Engineer: What stands out on this target is a lysine on a helix, with acidic residues close by and greasy ones around it. The target is an HPt domain-containing protein from Bacteroidota, and the binder is a nanobody. Before we discuss any position, here are the two chains, each numbered sequentially from its first residue.

Target sequence: MKYLPKIIDLDYLKKLSGGNTQLVVDMIKLFITEINIEIKLIEKGIVDNDFTLIKASIHNIRGVIHYVGLDKIVKKDLLEIEKLTINHLDTLEIELLFSKTNKQFKRAIDELNDWISLLNVQKTCE

Starting binder sequence: QVQLVESGGGSVQPGESLRLSCQASGRGLRRLLMAWYRQAPGKQRELVARIYRSGETEYGDSAWGRFTISRDNTRNTVYLQMTSLNVEDTAVYYCNGLRLPGGGPPGLLNYWGRGTQVTVSS

Computed backbone of the complex, before any changes:
């Protein structure tokens, strides 16, 4: 496995959870589920030329990415995609930019799954 | 805001079945990670089953193979079907809902019901 820079920051979730490790794990799992649902909706919107669906799903993602520090990585691209839905002629430009962002979501989910494994080991050793 | 109300608890004999229900009021449960927990006398609260918005489920060790969690978003209800009950299943069963709010002030939305008693005795 090649080394990749870390893009996830759980300090905010840990603060909100009051140090409750199981709650942090639960919130990470919830975040992953929400992101995967919205990604599928954006992909459907691109196929269907449904700019309203794309815009709504981008908005939903933007509302939660800060919980895991992902806003620092993807916020600019998400805002640009949202702008593109306003002047919609077709989805090609949206698809290209979302493909870049989706790679970052996949990296984020992989890193979050590693965190779940690490946090579960910490609970067992406590 | 969401309020969770459990029902379906009661007294049964070993080997029997019960179905617990958890009804959500207010905005409903569609966007919630829903779970059942239980707490037996003198024990810590433990996870029984969890169901994600996607429909994916997870089960605690004590529930595996005997209990089934399901959700009906149109009725705003989560169910726990319990079969092959034994005395060790005697506990107060709690419904739980979790959500990450989008936009605005960040926070964790963590809702608990008051619980429903399940008693298994011969």

Analyst: That lysine is the target's K29. In the starting model, the binder's E58 forms a salt bridge with it and Y52 lies against it. The acids beside it are also engaged: R50 pairs with D26, and R53 with E34 and E38. CDR3 brings L98, L100 and L108 to the greasy surface around L23, M27, L30 and F31. No one has measured binding for any of this; the structures and the outcomes are all computed.

Engineer: The starting design is the first incumbent. Take S54->D in CDR2. S54 makes only slight contact with the target's T33 and I37. What happens?

Analyst: Predicted affinity is essentially unchanged, so the incumbent stays. D54 does settle against I37. Perhaps that gain is offset by placing a negative charge on a side of the target that already carries E34 and E38.

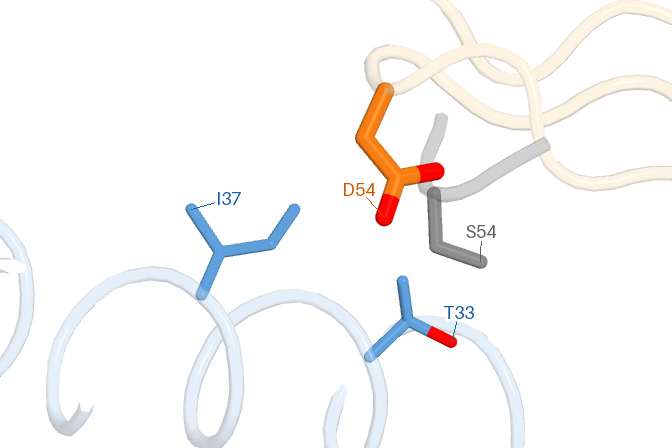
S54->D in close-up, with the old side chain gray, the new one orange and the target's T33 and I37 blue. These views use one predicted model apiece and draw its polar contacts as dashes; a bond that most other predictions lack is treated as absent in the text.

Engineer: Next is L33->M in CDR1. L33 rests on the target's L30.

Analyst: This candidate is predicted to bind more tightly, and it becomes the incumbent. M33 keeps L30 and adds contact with D26, while L98 now also touches L30. R53 loses its salt bridge with E38 but keeps the one with E34. A likely reason is that methionine's longer, flexible chain covers more of the helix.

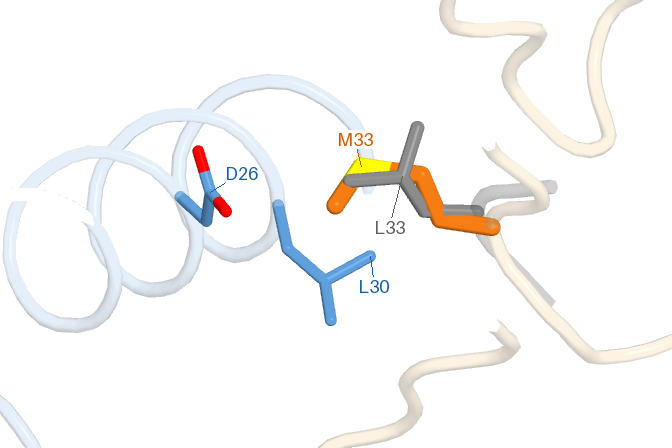
L33->M in close-up, with the target's D26 and L30.

Engineer: Now R53->V in CDR2. R53 lies along the target's E34 and forms a salt bridge with it.

Analyst: The mutation is predicted to weaken binding severely, so it is dropped. The model can't place this candidate with confidence, which leaves no new contacts to read. The simplest inference is that valine has no charge with which to answer E34.

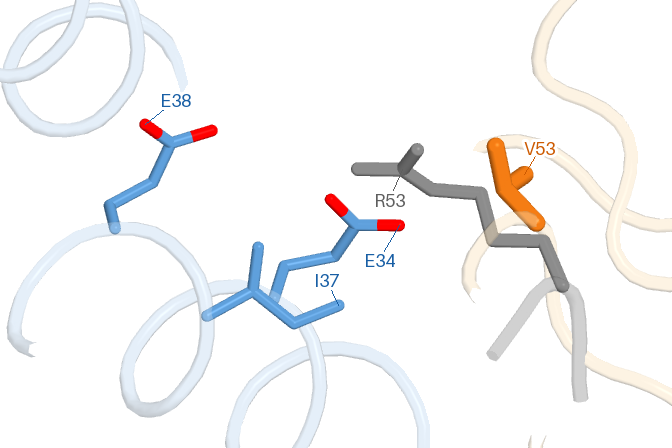
R53->V in close-up, with the target's E34, I37 and E38.

Engineer: In CDR3, consider L100->F. L100 sits among the target's M27, L30, F31 and Y67.

Analyst: A large predicted gain, and the new incumbent. F100 holds all four of those neighbors and reaches V64 as well. The backbone hydrogen bond from P101 to Y67 disappears, apparently at little cost. A broad aromatic ring probably fills this greasy, partly aromatic pocket better than leucine does.

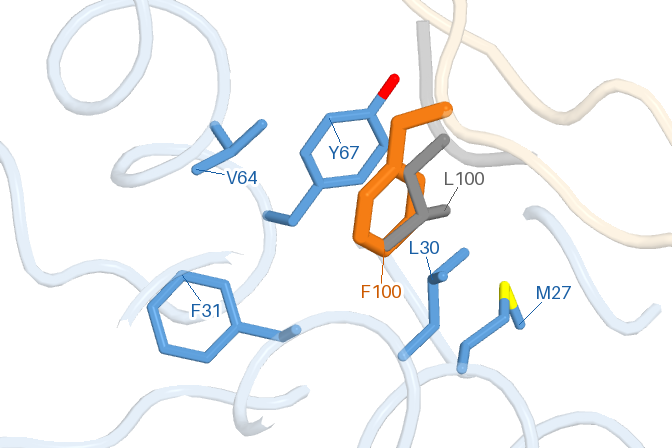
L100->F in close-up, with the target's M27, L30, F31, V64 and Y67.

Engineer: One position earlier, R99->W. R99 only grazes the target's L30.

Analyst: The candidate is expected to be a weaker binder, and the incumbent holds. That is surprising on contacts alone: W99 lies on L30 and E34, R53 gains contact with E34, and P101 gains contact with Y67. Nothing in the modelled interface accounts for the loss.

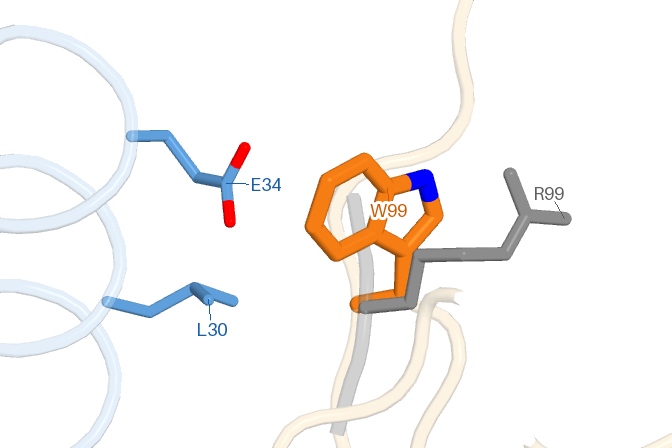
R99->W in close-up, with the target's L30 and E34.

Engineer: Two mutations together: S54->M/L108->I. S54 still has only slight contact with T33 and I37, and L108 in CDR3 packs against the target's L23 and M27.

Analyst: Predicted affinity is higher, and the pair is carried forward. M54 now covers I37. I108 keeps M27 but gives up L23, while R50 gains contact with K29 and L98 with M27. More greasy cover over I37 may help, but the two mutations came together, so neither can claim the gain.

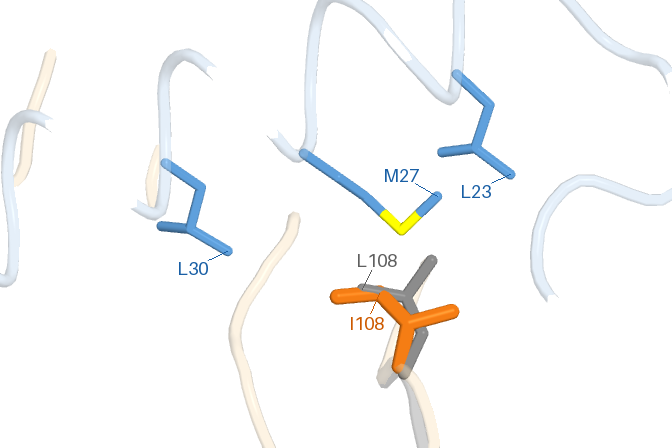
L108->I in close-up, with the target's L23, M27 and L30.

Engineer: Another pair, Y52->Q/R53->E. Y52 lies against the target's K29 and T33, and R53 has its salt bridge with E34.

Analyst: Binding is predicted to be far weaker, so the incumbent stays. Q52 hydrogen-bonds to T33 and touches it but loses K29, and E53 finds no lasting partner. The binder's R31 picks up salt bridges with E34 and E38, and E58 gains contact with K29, while R50 loses contact with it. Reversing the charge at 53 in front of target acids is a plausible cause, though the pair doesn't separate the two effects.

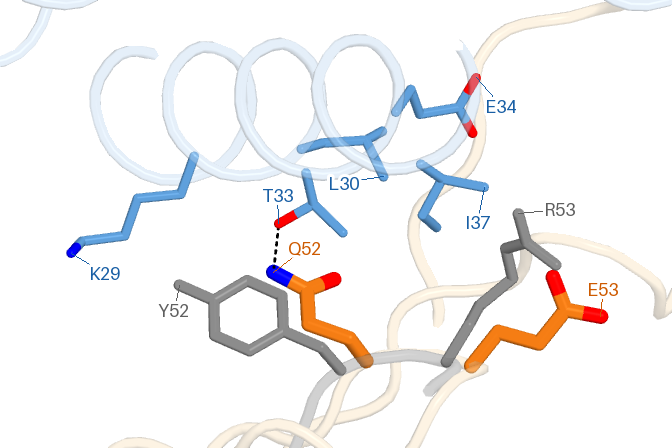
Y52->Q/R53->E in close-up, with the target's K29, L30, T33, E34 and I37.

Engineer: What about L98->E/R99->I? L98 nestles among the target's L23, D26, M27 and L30, and R99 makes slight contact with L30.

Analyst: A severe predicted loss, and the pair is discarded. No reliable placement emerges, so neither new side chain can be assigned contacts. Glutamate would put a charge among greasy residues and next to D26, which probably hurts, but the share due to R99->I is unknown.

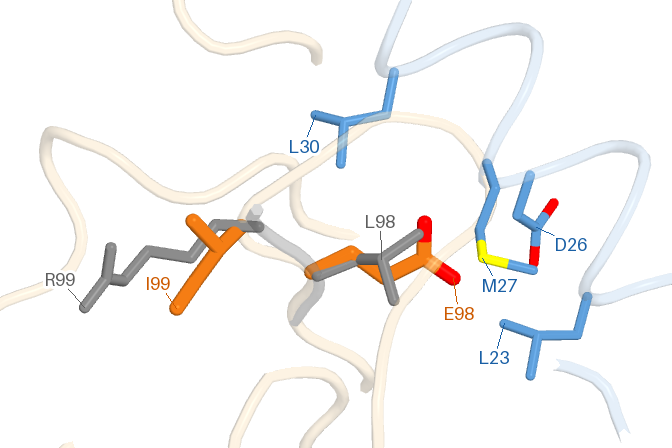
L98->E/R99->I in close-up, with the variant laid onto the earlier design's pose and the target's L23, D26, M27 and L30 drawn.

Engineer: Back to position 52, with Y52->E alone. Y52 touches K29 and T33. Could an acid suit that lysine?

Analyst: Predicted affinity is lower, and the incumbent remains. E52 hydrogen-bonds to T33 and rests on it, but no salt bridge with K29 appears. Losing the tyrosine ring's cover over K29 is the likeliest cost.

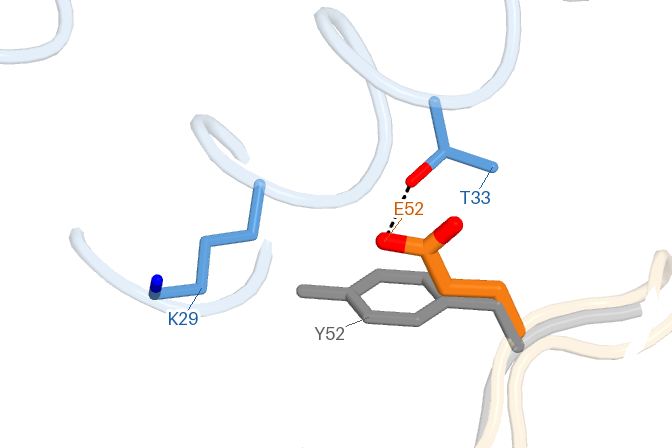
Y52->E in close-up, with the target's K29 and T33.

Engineer: Then M33->V in CDR1, where M33 contacts D26 and L30.

Analyst: The candidate is predicted to bind much more weakly, so M33 is kept. The model gives no trustworthy pose. Valine is shorter and probably can't cover what methionine covers.

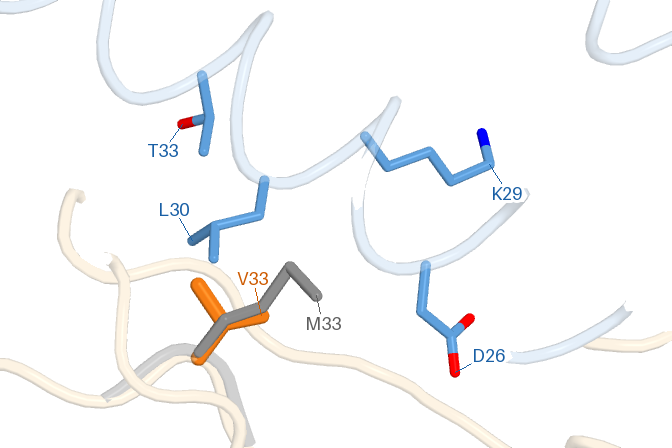
M33->V in close-up, with the variant laid onto the earlier design's pose and the target's D26, K29, L30 and T33 drawn.

Engineer: R53->N keeps a polar side chain but removes the charge. R53 is paired with E34.

Analyst: That is expected to make a far weaker binder, and it goes no further. N53 merely brushes I37. Elsewhere, F100 gains M27 and I108 gains L16, but Y37 no longer packs against Q22, and R50 and Y52 both lose K29. The missing positive charge opposite E34 is the natural explanation; polarity alone doesn't seem to replace it.

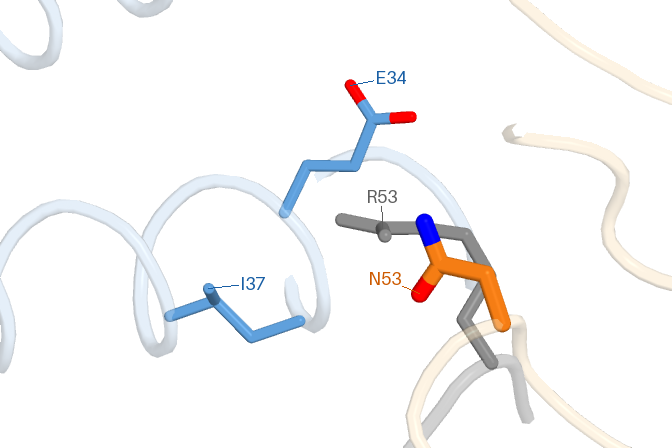
R53->N in close-up, with the target's E34 and I37.

Engineer: P106->V, in CDR3. P106 has only a slight contact with the target's Y12.

Analyst: Predicted binding barely moves, and the incumbent is retained. V106 makes equally light contact with Y12, H66 and Y67. The position seems to sit at the margin of the interface, where a small greasy swap matters little.

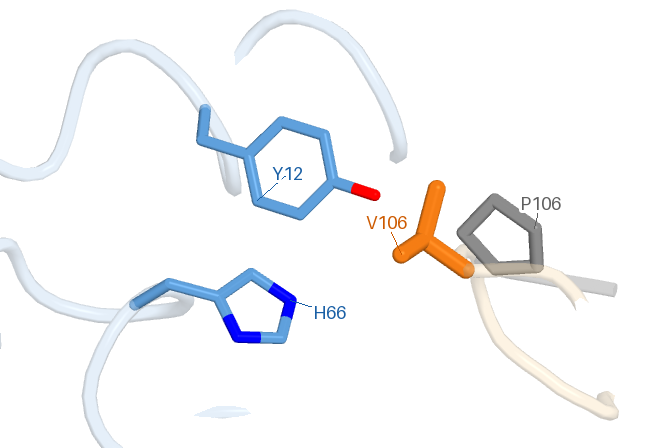
P106->V in close-up, with the target's Y12 and H66.

Engineer: Now L98->V on its own. L98 packs against L23, D26, M27 and L30.

Analyst: A large predicted loss; the incumbent keeps its leucine. V98 retains only M27. F100 gains M27 and I108 gains L13 and L16, while R50 loses contact with K29. Valine is still greasy, so the likely problem is size: it is too small to reach the other three residues.

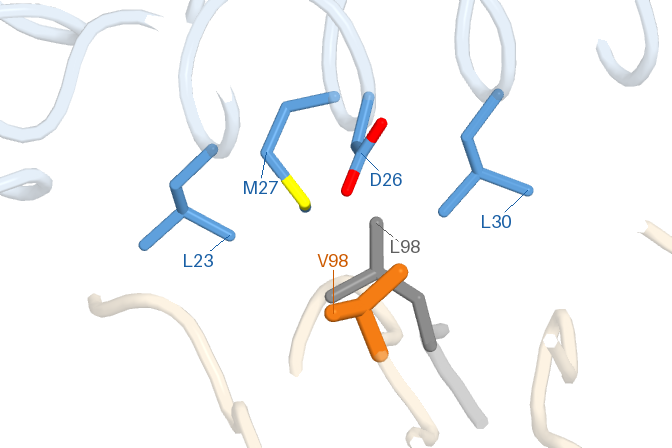
L98->V in close-up, with the target's L23, D26, M27 and L30.

Engineer: I108->N is next. I108 packs against the target's M27.

Analyst: The mutation is predicted to weaken binding greatly, and it is rejected. N108 has no lasting contact with the target. F100 gains M27, P101 gains Y67 and N110 gains L23, but Y37 loses its packing on Q22, R50 its contact with K29, and G107 its backbone hydrogen bond to Y67. A polar side chain probably suits this greasy spot poorly.

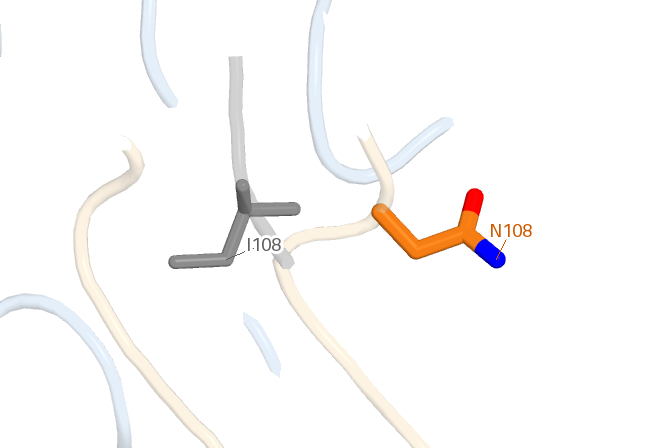
I108->N in close-up, with the old binder laid onto the new pose and no target residue close enough to be drawn.

Engineer: M33->L puts the starting residue back, now in a changed background. M33 touches D26 and L30.

Analyst: Predicted affinity is much lower, so methionine stays. L33 keeps L30 and loses D26, the reverse of the earlier exchange. Methionine's extra reach is again the plausible difference, although one lost contact hardly explains so large a drop.

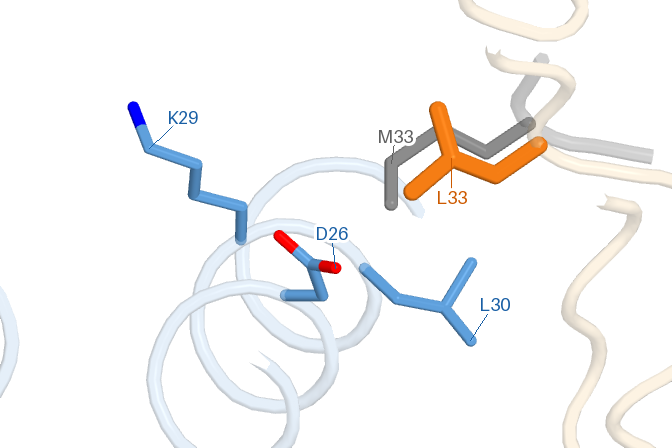
M33->L in close-up, with the target's D26, K29 and L30.

Engineer: At 52 again, Y52->H. Y52 covers K29 and T33.

Analyst: The candidate is predicted to bind more weakly, and the incumbent stands. H52 holds T33 and gains a hydrogen bond to E34, but gives up K29. M33 also loses D26, and L98 loses L23. Histidine's smaller ring probably offers too little cover for the lysine.

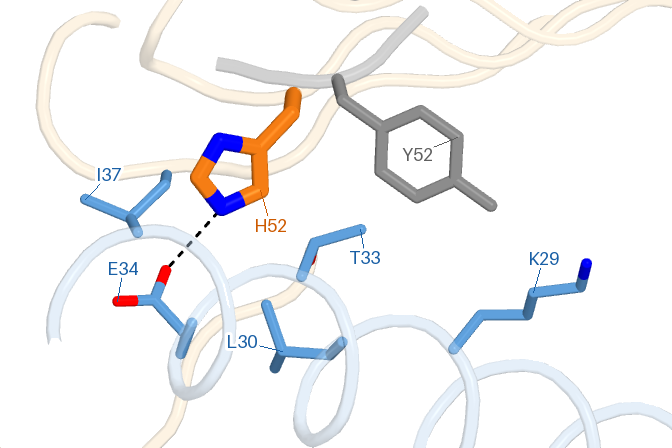
Y52->H in close-up, with the target's K29, L30, T33, E34 and I37.

Engineer: And N110->Y, late in CDR3? N110 only skims the target's L23.

Analyst: This one is expected to be a much weaker binder, and it isn't adopted. Y110 packs against L23 and hydrogen-bonds to D26, yet L98 loses L23. The bulky newcomer may be crowding out L98, trading a well-used contact for a new one.

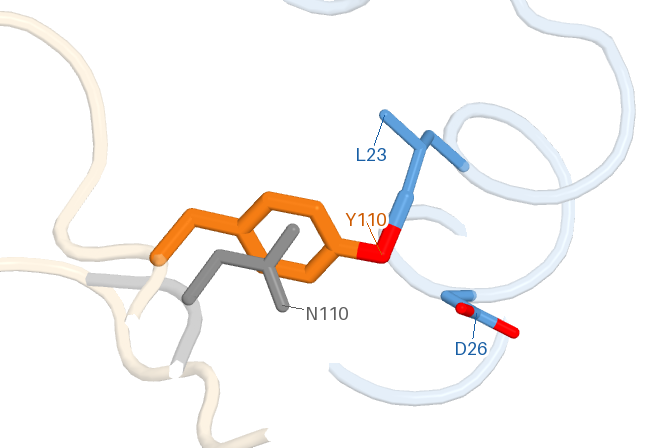
N110->Y in close-up, with the target's L23 and D26.

Engineer: L98->W goes larger at 98, where leucine touches L23, D26, M27 and L30.

Analyst: Another severe predicted loss, and leucine remains. The variant has no dependable pose, so its contacts can't be described. Tryptophan is probably too bulky for a space that leucine fills.

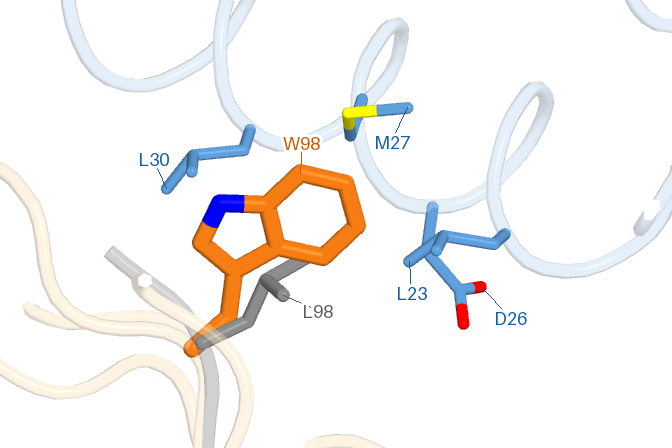
L98->W in close-up, with the variant laid onto the earlier design's pose and the target's L23, D26, M27 and L30 drawn.

Engineer: Which design is left as the overall best?

Analyst: The one carrying L33->M, S54->M, L100->F and L108->I. It is predicted to bind far more tightly than the starting design, with a confidently modelled interface.

Final binder sequence: QVQLVESGGGSVQPGESLRLSCQASGRGLRRLMMAWYRQAPGKQRELVARIYRMGETEYGDSAWGRFTISRDNTRNTVYLQMTSLNVEDTAVYYCNGLRFPGGGPPGILNYWGRGTQVTVSS

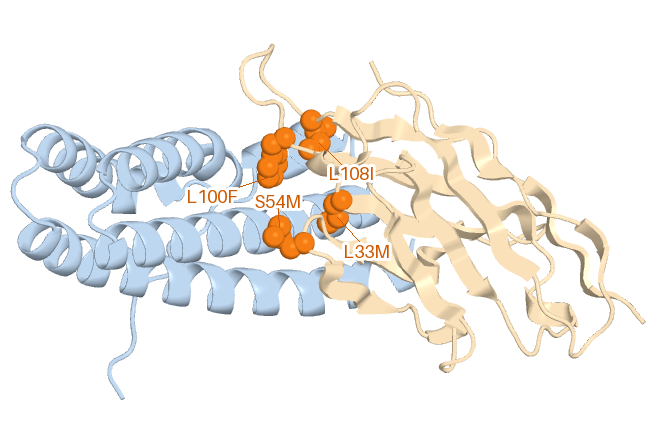
The whole final complex, with the target pale blue, the binder pale orange and the side chains that differ from the start shown as orange spheres.

Engineer: So what does this target want from a binder?

Analyst: The predictions favor greasy side chains of the right size over the helix, framed by charges that match the target's.

Position 98 needs leucine: valine appears too small, tryptophan too large, and glutamate failed in a pair. Position 100 favors phenylalanine, set among L30, F31, V64 and Y67. Position 33 favors methionine over both leucine and valine. Position 108 should stay greasy, since asparagine loses its hold; whether isoleucine beats leucine there is unresolved, because it arrived with S54->M. For the same reason, methionine at 54 is promising but unproven, while aspartate there changed nothing.

Among the polar contacts, R53 should keep its positive charge opposite E34. Valine and asparagine were both far worse, and glutamate failed alongside Y52->Q. Tyrosine at 52 is the best cover found for K29: glutamate and histidine were each weaker, and glutamine failed in its pair. R50 with D26, E58 with K29, Y37 with Q22 and D26, and the backbone of G107 with Y67 also support the final model, but none of them was tested by mutation.

At the edges, 106 tolerates valine. Tryptophan at 99 and tyrosine at 110 are best avoided, even though both add contacts. More contact isn't automatically better here; a new side chain also has to leave L98 and its neighbors in place.